User: The target is a DUF4926 domain-containing protein.

Target sequence: MDERFLVELTYKGEVLKYDAEVRNYGYVQKVAVDIDGLLVQFEPDEEGCYRALISPEQVNSKDNKLEIGLLQAIAQKLESLQP

Starting nanobody: QVQLVESGGGLVQPGGSLRLSCAASGFTLSPDNVLLMGWFRQAPGQGLEAVAAILIAGDSTYYADSVKGRFTISRDNSKNTLYLQMNSLRAEDTAVYYCAATLENVSLNPSWFDYWGQGTLVTVSS

Co-folded model of the target and the binder:
């Protein structure tokens, strides 16, 4: 199992905290973030910019409250944690 | 082959309105083919700024703070077209506007968008 940590950020004036885990897939490393029960993987590009990997099943899930702005804020936080 | 073609740009007075269109071809606007579409803009001498974005499958939208309340992103799946309604235009809105799409991710960073239109110029001037 890979390193677990807490992603803490301010979004729309509120402090939010999400459990996260670094996951290794051989030559690539991703960060899995638990967003209120929805597990979303984030991956960096060659320049260290993160994106949320979202499948059609996740988007079509009932009561899914995915917010583009929230996912972007999480990605930016992960970028700030890189060395 | 996927293509995005913008239209609707032009010269407009401050306080005026424009509606930009982005016609998609080579795929349909559905969750099976595209996840996120959006509008970026680039003012002279500036980098790309995300203006608005929409999840194709959901009802989540994003607006830059500078355009909230004035711009509305929407789509018409029967016309395979994304729209940006721009109201209460200001000189600061002058830029080339680009339509962009990405298939399996959510990001507002332009580097993660797979498909781009050629851009349409919006000039807001007295």
């Amino acid at each position: 199992m890979d390193e677990r940590f807490l992603v803490e950020l301010t979004y729309k004036g509120e402090v939010l905290k999400y459990d996260a885990e670094v996951r290794n897939y051989g030559y690539v490393q991703k960060v899995a973030v638990d967003i209120d029960g929805l597990l979303v993987q984030f991956e960096p590009d060659e320049e260290g910019c993160y994106r949320a990997l979202i499948s059609p099943e996740q988007v079509n899930s009932k009561d899914n409250k995915l917010e583009i702005g929230l996912l972007q804020a999480i990605a930016q936080k992960l970028e700030s944690l890189q060395p | 082959q996927v293509q995005l073609v913008e239209s609707g740009g032009g010269l407009v007075q401050p306080g005026g309105s424009l509606r930009l269109s982005c016609a998609a071809s080579g795929f349909t606007l559905s969750p099976d083919n595209v996840l996120l579409m959006g509008w970026f803009r680039q003012a002279p001498g500036q980098g790309l700024e995300a203006v608005a974005a929409i999840l194709i499958a959901g009802d989540s939208t994003y607006y830059a703070d500078s355009v909230k309340g004035r711009f509305t992103i929407s789509r018409d799946n029967s016309k395979n077209t994304l729209y940006l309604q721009m109201n209460s235009l200001r000189a600061e809105d002058t830029a080339v506007y680009y339509c962009a799409a990405t298939l399996e991710n959510v990001s507002l960073n332009p580097s993660w968008f797979d498909y781009w239109g050629q851009g349409t110029l919006v000039t807001v001037s007295s």

Model: All structures and binding changes here are computed predictions, unconfirmed by measurement.

User: What happens on changing the binder's glycine 58 to arginine and serine 107 to methionine?

Model: Predicted affinity falls, so the start remains the reference. Gly58 grazes target Val59, and Ser107 rests against target Arg51. Longer side chains may crowd these spots, but the variant cannot be placed reliably.

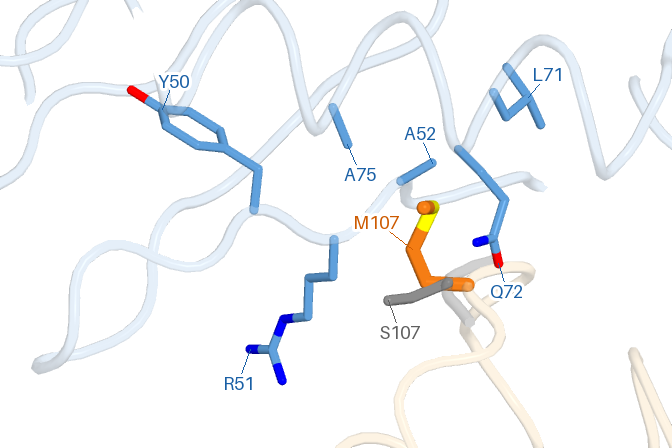
Serine 107 to methionine near target Tyr50, Arg51 and Gln72, with the old side chain gray, the new orange and target residues blue. These views use one predicted model apiece and draw its polar contacts as dashes; the text goes by what most predictions agree on, which may be fewer bonds.

User: What about serine 60 to tryptophan with tyrosine 62 to methionine?

Model: Predicted binding is sharply reduced. In the reference's CDR2, Ser60 hydrogen-bonds to the backbone of target Ile68, and Tyr62 lies against that residue. The variant has no dependable pose to reveal which substitution matters.

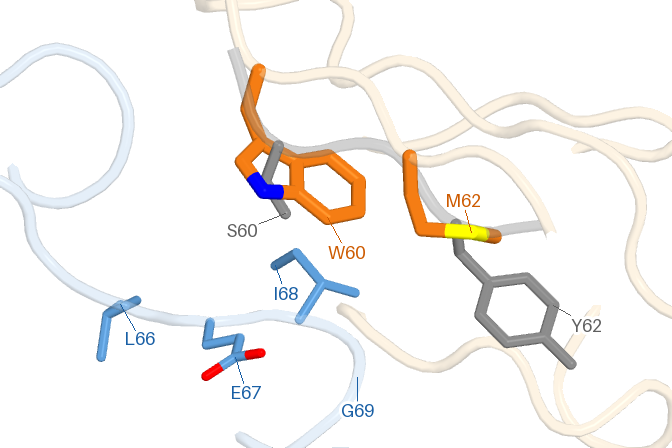
Serine 60 to tryptophan and tyrosine 62 to methionine beside target Ile68.

User: And serine 60 to asparagine with asparagine 105 to leucine?

Model: This pair underperforms in silico. Binder residue 60 shifts its hydrogen bond along the target backbone from Ile68 to Leu66, while Leu105 preserves contact with target Arg51. Binder Trp112 also loses its bond to target Cys49.

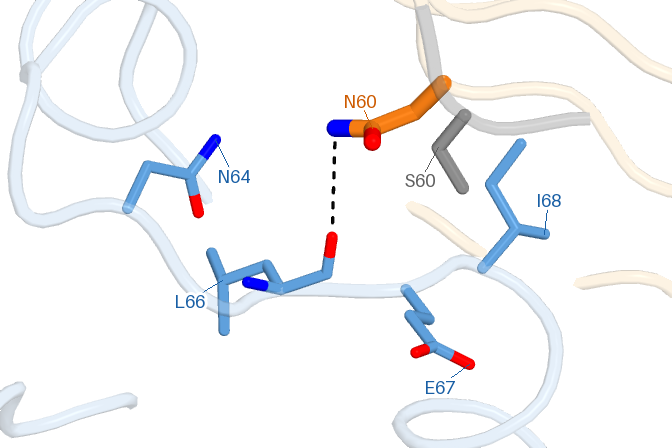
Serine 60 to asparagine near target Leu66 and Ile68.

User: What does tryptophan 112 to phenylalanine do?

Model: It is predicted to boost binding greatly and becomes the reference. The smaller CDR3 ring still meets target Asp45, Cys49, Tyr50 and Arg51, but gives up Pro44 and the hydrogen bond to Cys49's backbone. These losses do not explain the gain.

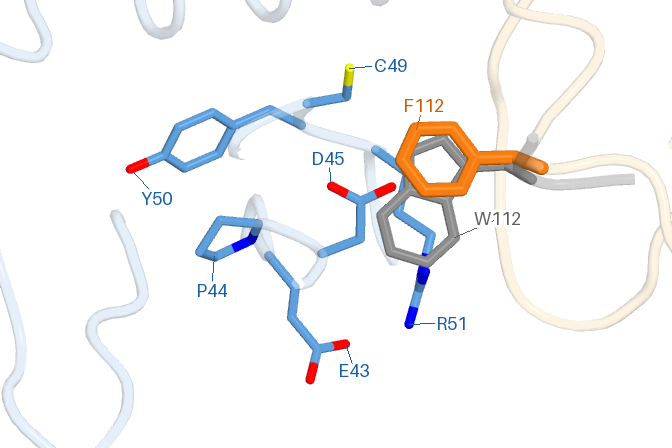
Tryptophan 112 to phenylalanine among target Asp45, Cys49 and Arg51.

User: How about leucine 55 to lysine and leucine 108 to tryptophan?

Model: Predicted affinity falls steeply. Both leucines touch target Ile68, with Leu55 also reaching Val59. No reliable pose emerges, though a charge on this hydrophobic patch or an oversized ring could be responsible.

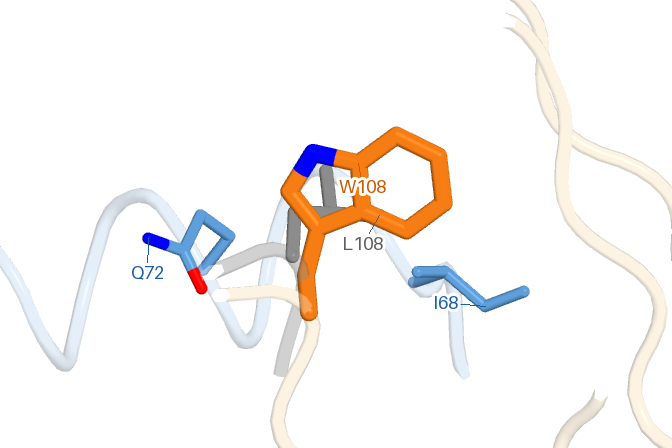
Leucine 108 to tryptophan, overlaid on the earlier pose, near target Ile68 and Gln72.

User: What about asparagine 105 to glycine?

Model: Predicted binding is essentially unchanged, and the reference stays. Removing the side chain loosens contact with target Arg51, but binder Glu104 gains a salt bridge and a hydrogen bond to that arginine, possibly compensating.

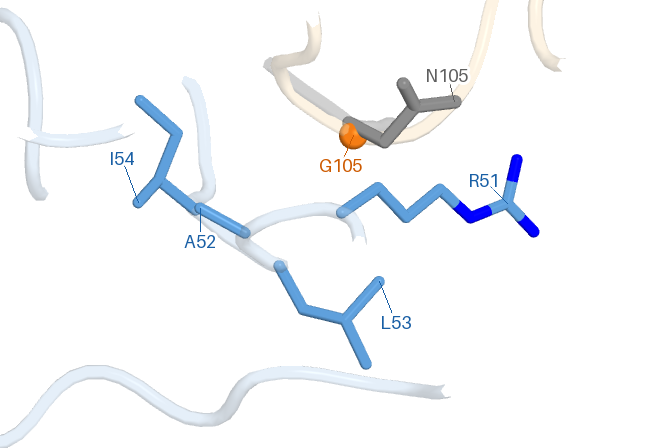
Asparagine 105 to glycine beside target Arg51 and Ala52.

User: Suppose asparagine 105 to glycine accompanies threonine 102 to glutamine?

Model: Predicted affinity rises, and both substitutions enter the reference. Thr102 has no stable target contact, whereas the longer glutamine hydrogen-bonds to target Arg51. Since Gly105 alone is neutral, glutamine probably supplies the gain, though it may need the glycine nearby.

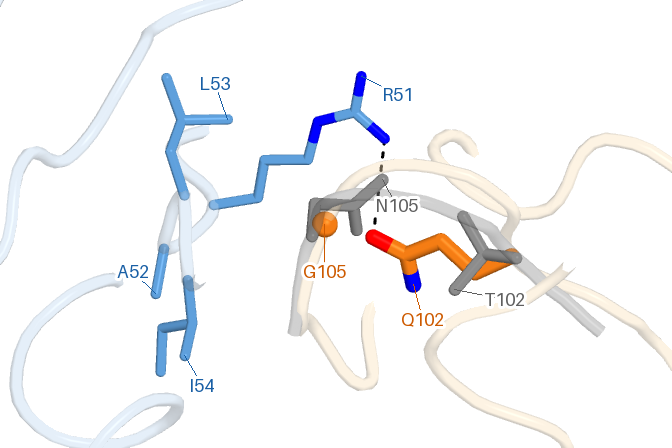
Asparagine 105 to glycine and threonine 102 to glutamine near target Arg51.

User: How do leucine 55 to valine and leucine 108 to phenylalanine fare?

Model: They are predicted to diminish binding. Both positions retain their partners among target Val59, Ile68 and Gln72. Binder Leu36 loses contact with Ile68 while CDR3 gains contacts elsewhere, so poorer hydrophobic fit is only a tentative explanation.

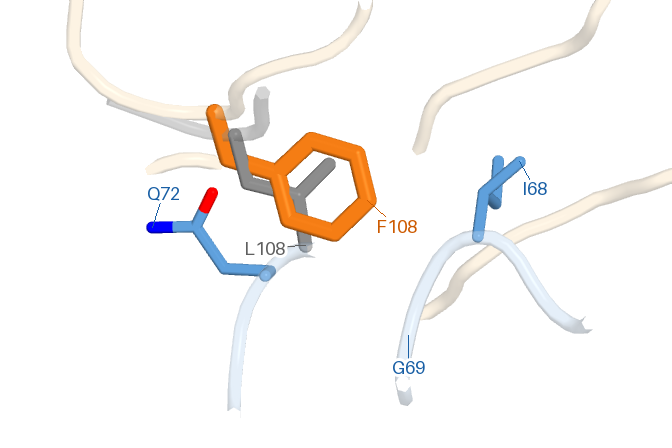
Leucine 108 to phenylalanine beside target Ile68 and Gln72.

User: And a round with asparagine 109 to tyrosine and phenylalanine 112 back to tryptophan?

Model: It outperforms the reference in silico and replaces it. Asn109 only brushes target Cys49 and Gln72; tyrosine's ring lies against both, plus Tyr50 and Glu79, and it hydrogen-bonds to Glu79. Trp112 regains its bond to Cys49. Tyrosine seems the likelier contributor given the earlier result at 112, but it is not tested alone.

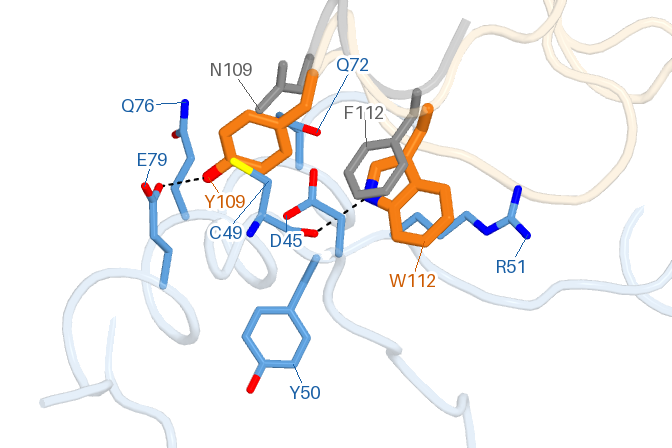
Phenylalanine 112 to tryptophan and asparagine 109 to tyrosine around target Cys49, Tyr50 and Glu79.

User: What about tyrosine 109 to arginine with tryptophan 112 to phenylalanine?

Model: Predicted binding is reduced. Arg109 forms a salt bridge with target Glu79 but lacks the ring's contacts with Tyr50 and Gln72. Binder Ser107, Ser111 and residue 112 also lose hydrogen bonds. Aromatic packing may matter more here than charge pairing.

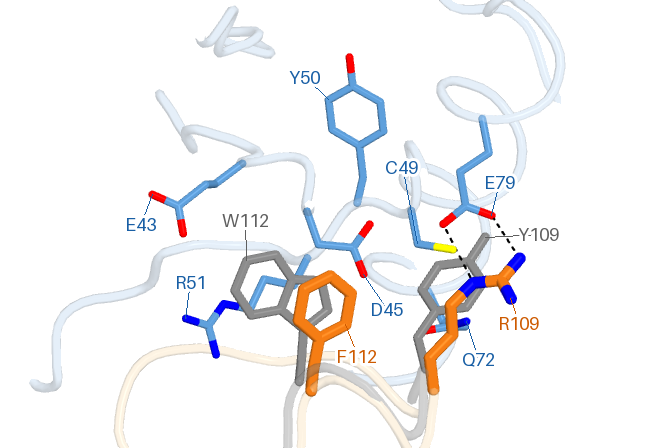
Tryptophan 112 to phenylalanine and tyrosine 109 to arginine around target Cys49 and Glu79.

User: And glycine 58 to alanine with leucine 108 to methionine?

Model: Predicted affinity holds about level, so neither is kept. Alanine's methyl settles against target Val59, and flexible, hydrophobic methionine reproduces leucine's contacts with target Ile68 and Gln72.

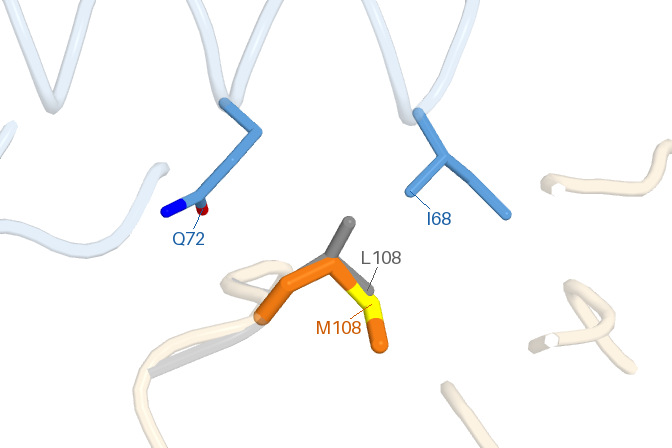
Leucine 108 to methionine beside target Ile68 and Gln72.

User: What follows from changing the binder's isoleucine 54 to phenylalanine?

Model: Predicted binding hardly moves. Either side chain only skims target Ile68, suggesting that this CDR2 position is peripheral.

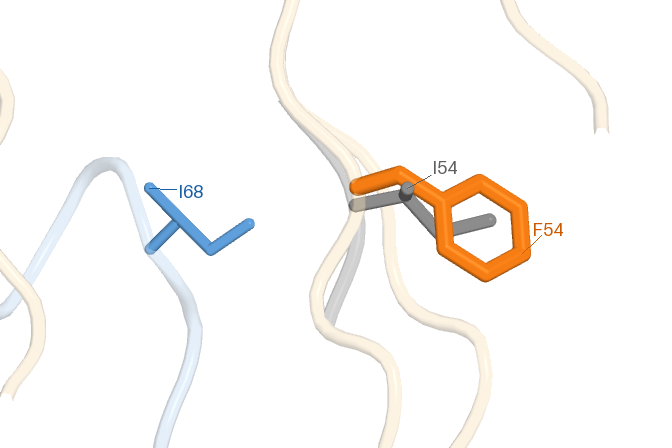
Binder isoleucine 54 to phenylalanine near target Ile68.

User: How about valine 106 to phenylalanine?

Model: Predicted affinity falls. The backbone hydrogen bond to target Ala52 survives, and the ring reaches target Ile54 and Val59 as well as Ile68 and Leu71. However, binder Pro31 loses contact with target Pro56, so the bulk may push CDR1 away.

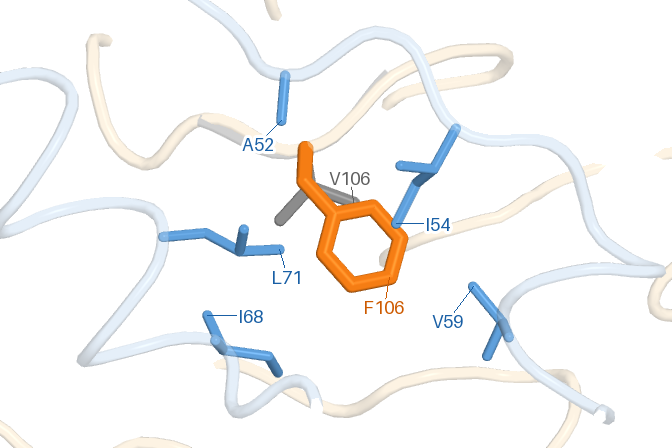
Valine 106 to phenylalanine among target Ile54, Val59, Ile68 and Leu71.

User: And tyrosine 62 to aspartate with valine 106 to isoleucine?

Model: The pair roughly matches the reference in silico. Asp62 still touches target Ile68 but loses Gly69. Ile106 keeps valine's contacts and adds target Ile54. Both may be tolerated, or their effects may cancel.

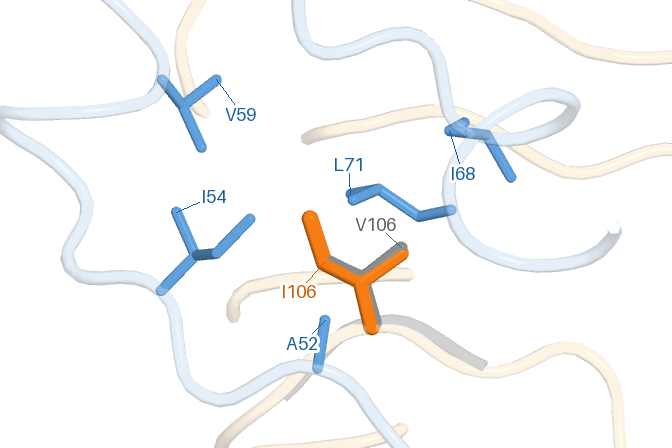
Valine 106 to isoleucine among target Ile54, Ile68 and Leu71.

User: What does serine 60 to tyrosine do?

Model: Predicted binding is about the same. In this reference, Ser60 only grazes target Leu66 and Ile68. Tyrosine reaches target Val59 while binder Leu36 slips off Ile68, perhaps an even trade.

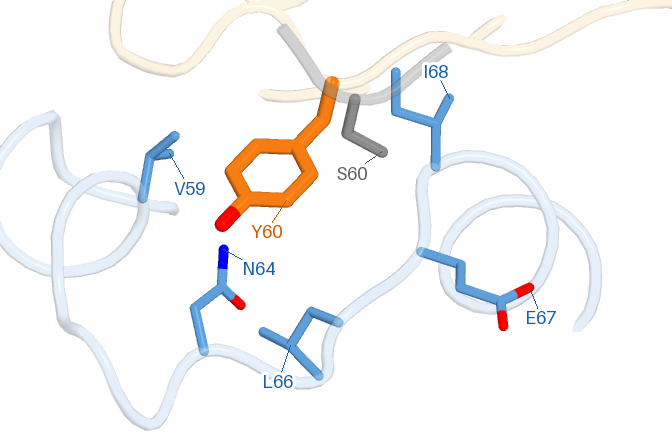
Serine 60 to tyrosine near target Val59, Leu66 and Ile68.

User: What about binder isoleucine 54 to leucine with tyrosine 109 to phenylalanine?

Model: There is little change in predicted affinity. Leu54 makes no lasting contact. Phe109 loses the hydrogen bond to target Glu79 and contact with Tyr50, but covers Cys49 and the helical Gln72, Ala75, Gln76 and Glu79. The ring appears more important than the hydroxyl.

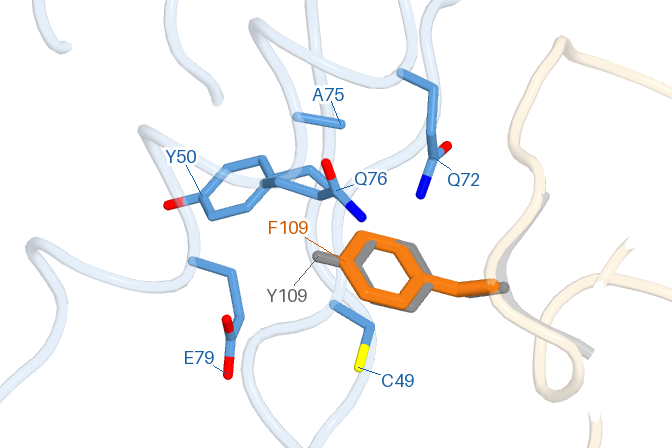
Tyrosine 109 to phenylalanine near target Cys49, Gln72 and Glu79.

User: And binder isoleucine 54 to alanine with glutamate 104 to aspartate?

Model: Predicted binding is effectively unchanged. Ala54 still just brushes target Ile68. Asp104 loses the hydrogen bond from Glu104's backbone to target Arg51, suggesting that bond is dispensable.

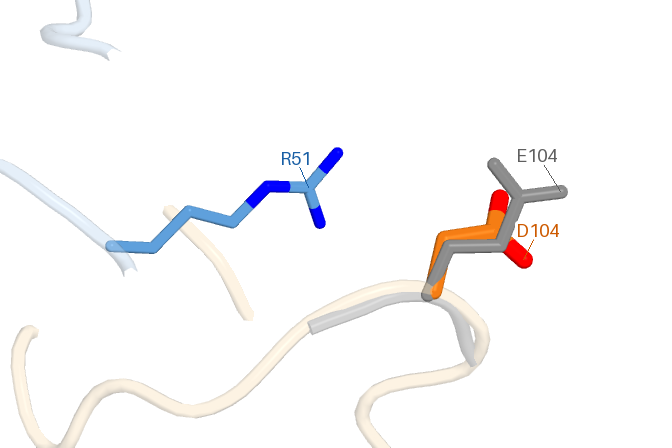
Glutamate 104 to aspartate beside target Arg51.

User: Which design is best overall?

Model: The reference from the ninth round, whose predicted binding is greatly improved over the start: QVQLVESGGGLVQPGGSLRLSCAASGFTLSPDNVLLMGWFRQAPGQGLEAVAAILIAGDSTYYADSVKGRFTISRDNSKNTLYLQMNSLRAEDTAVYYCAAQLEGVSLYPSWFDYWGQGTLVTVSS

It carries threonine 102 to glutamine, asparagine 105 to glycine and asparagine 109 to tyrosine. Its interface is modelled with confidence.

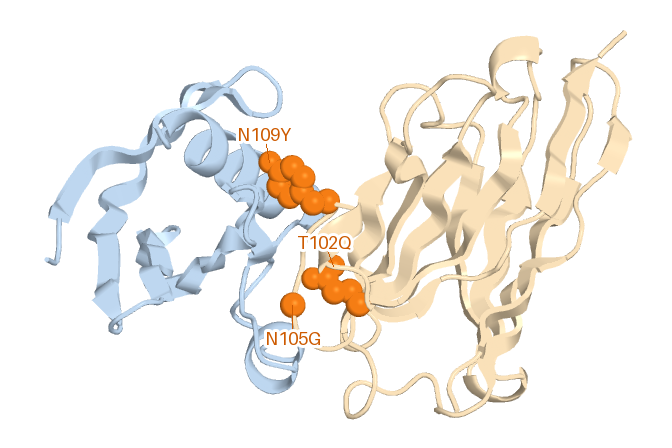
The final complex, with the target pale blue, the binder pale orange and side chains differing from the start as orange spheres.

User: What does this target want from a binder?

Model: The predictions favor a CDR3 that bonds to the target's strand backbone, with binder Val106 at Ala52 and Ser107 at Tyr50, and places an aromatic residue 109 between target Cys49 and the helix bearing Glu79. Binder position 112 suits a ring too: phenylalanine does much better in the starting context, though the best design has tryptophan. Gln102 is favored alongside Gly105, even if its bond to target Arg51 is not a steady feature of the final model.

Around target Ile68, they favor moderately sized hydrophobic side chains, such as binder Leu55, Val106 and Leu108, while binder position 54 is permissive. They disfavor phenylalanine at 106 and, on evidence from paired substitutions only, large rings at 108, lysine or valine at 55, arginine at 109, and long side chains at 58 and 107.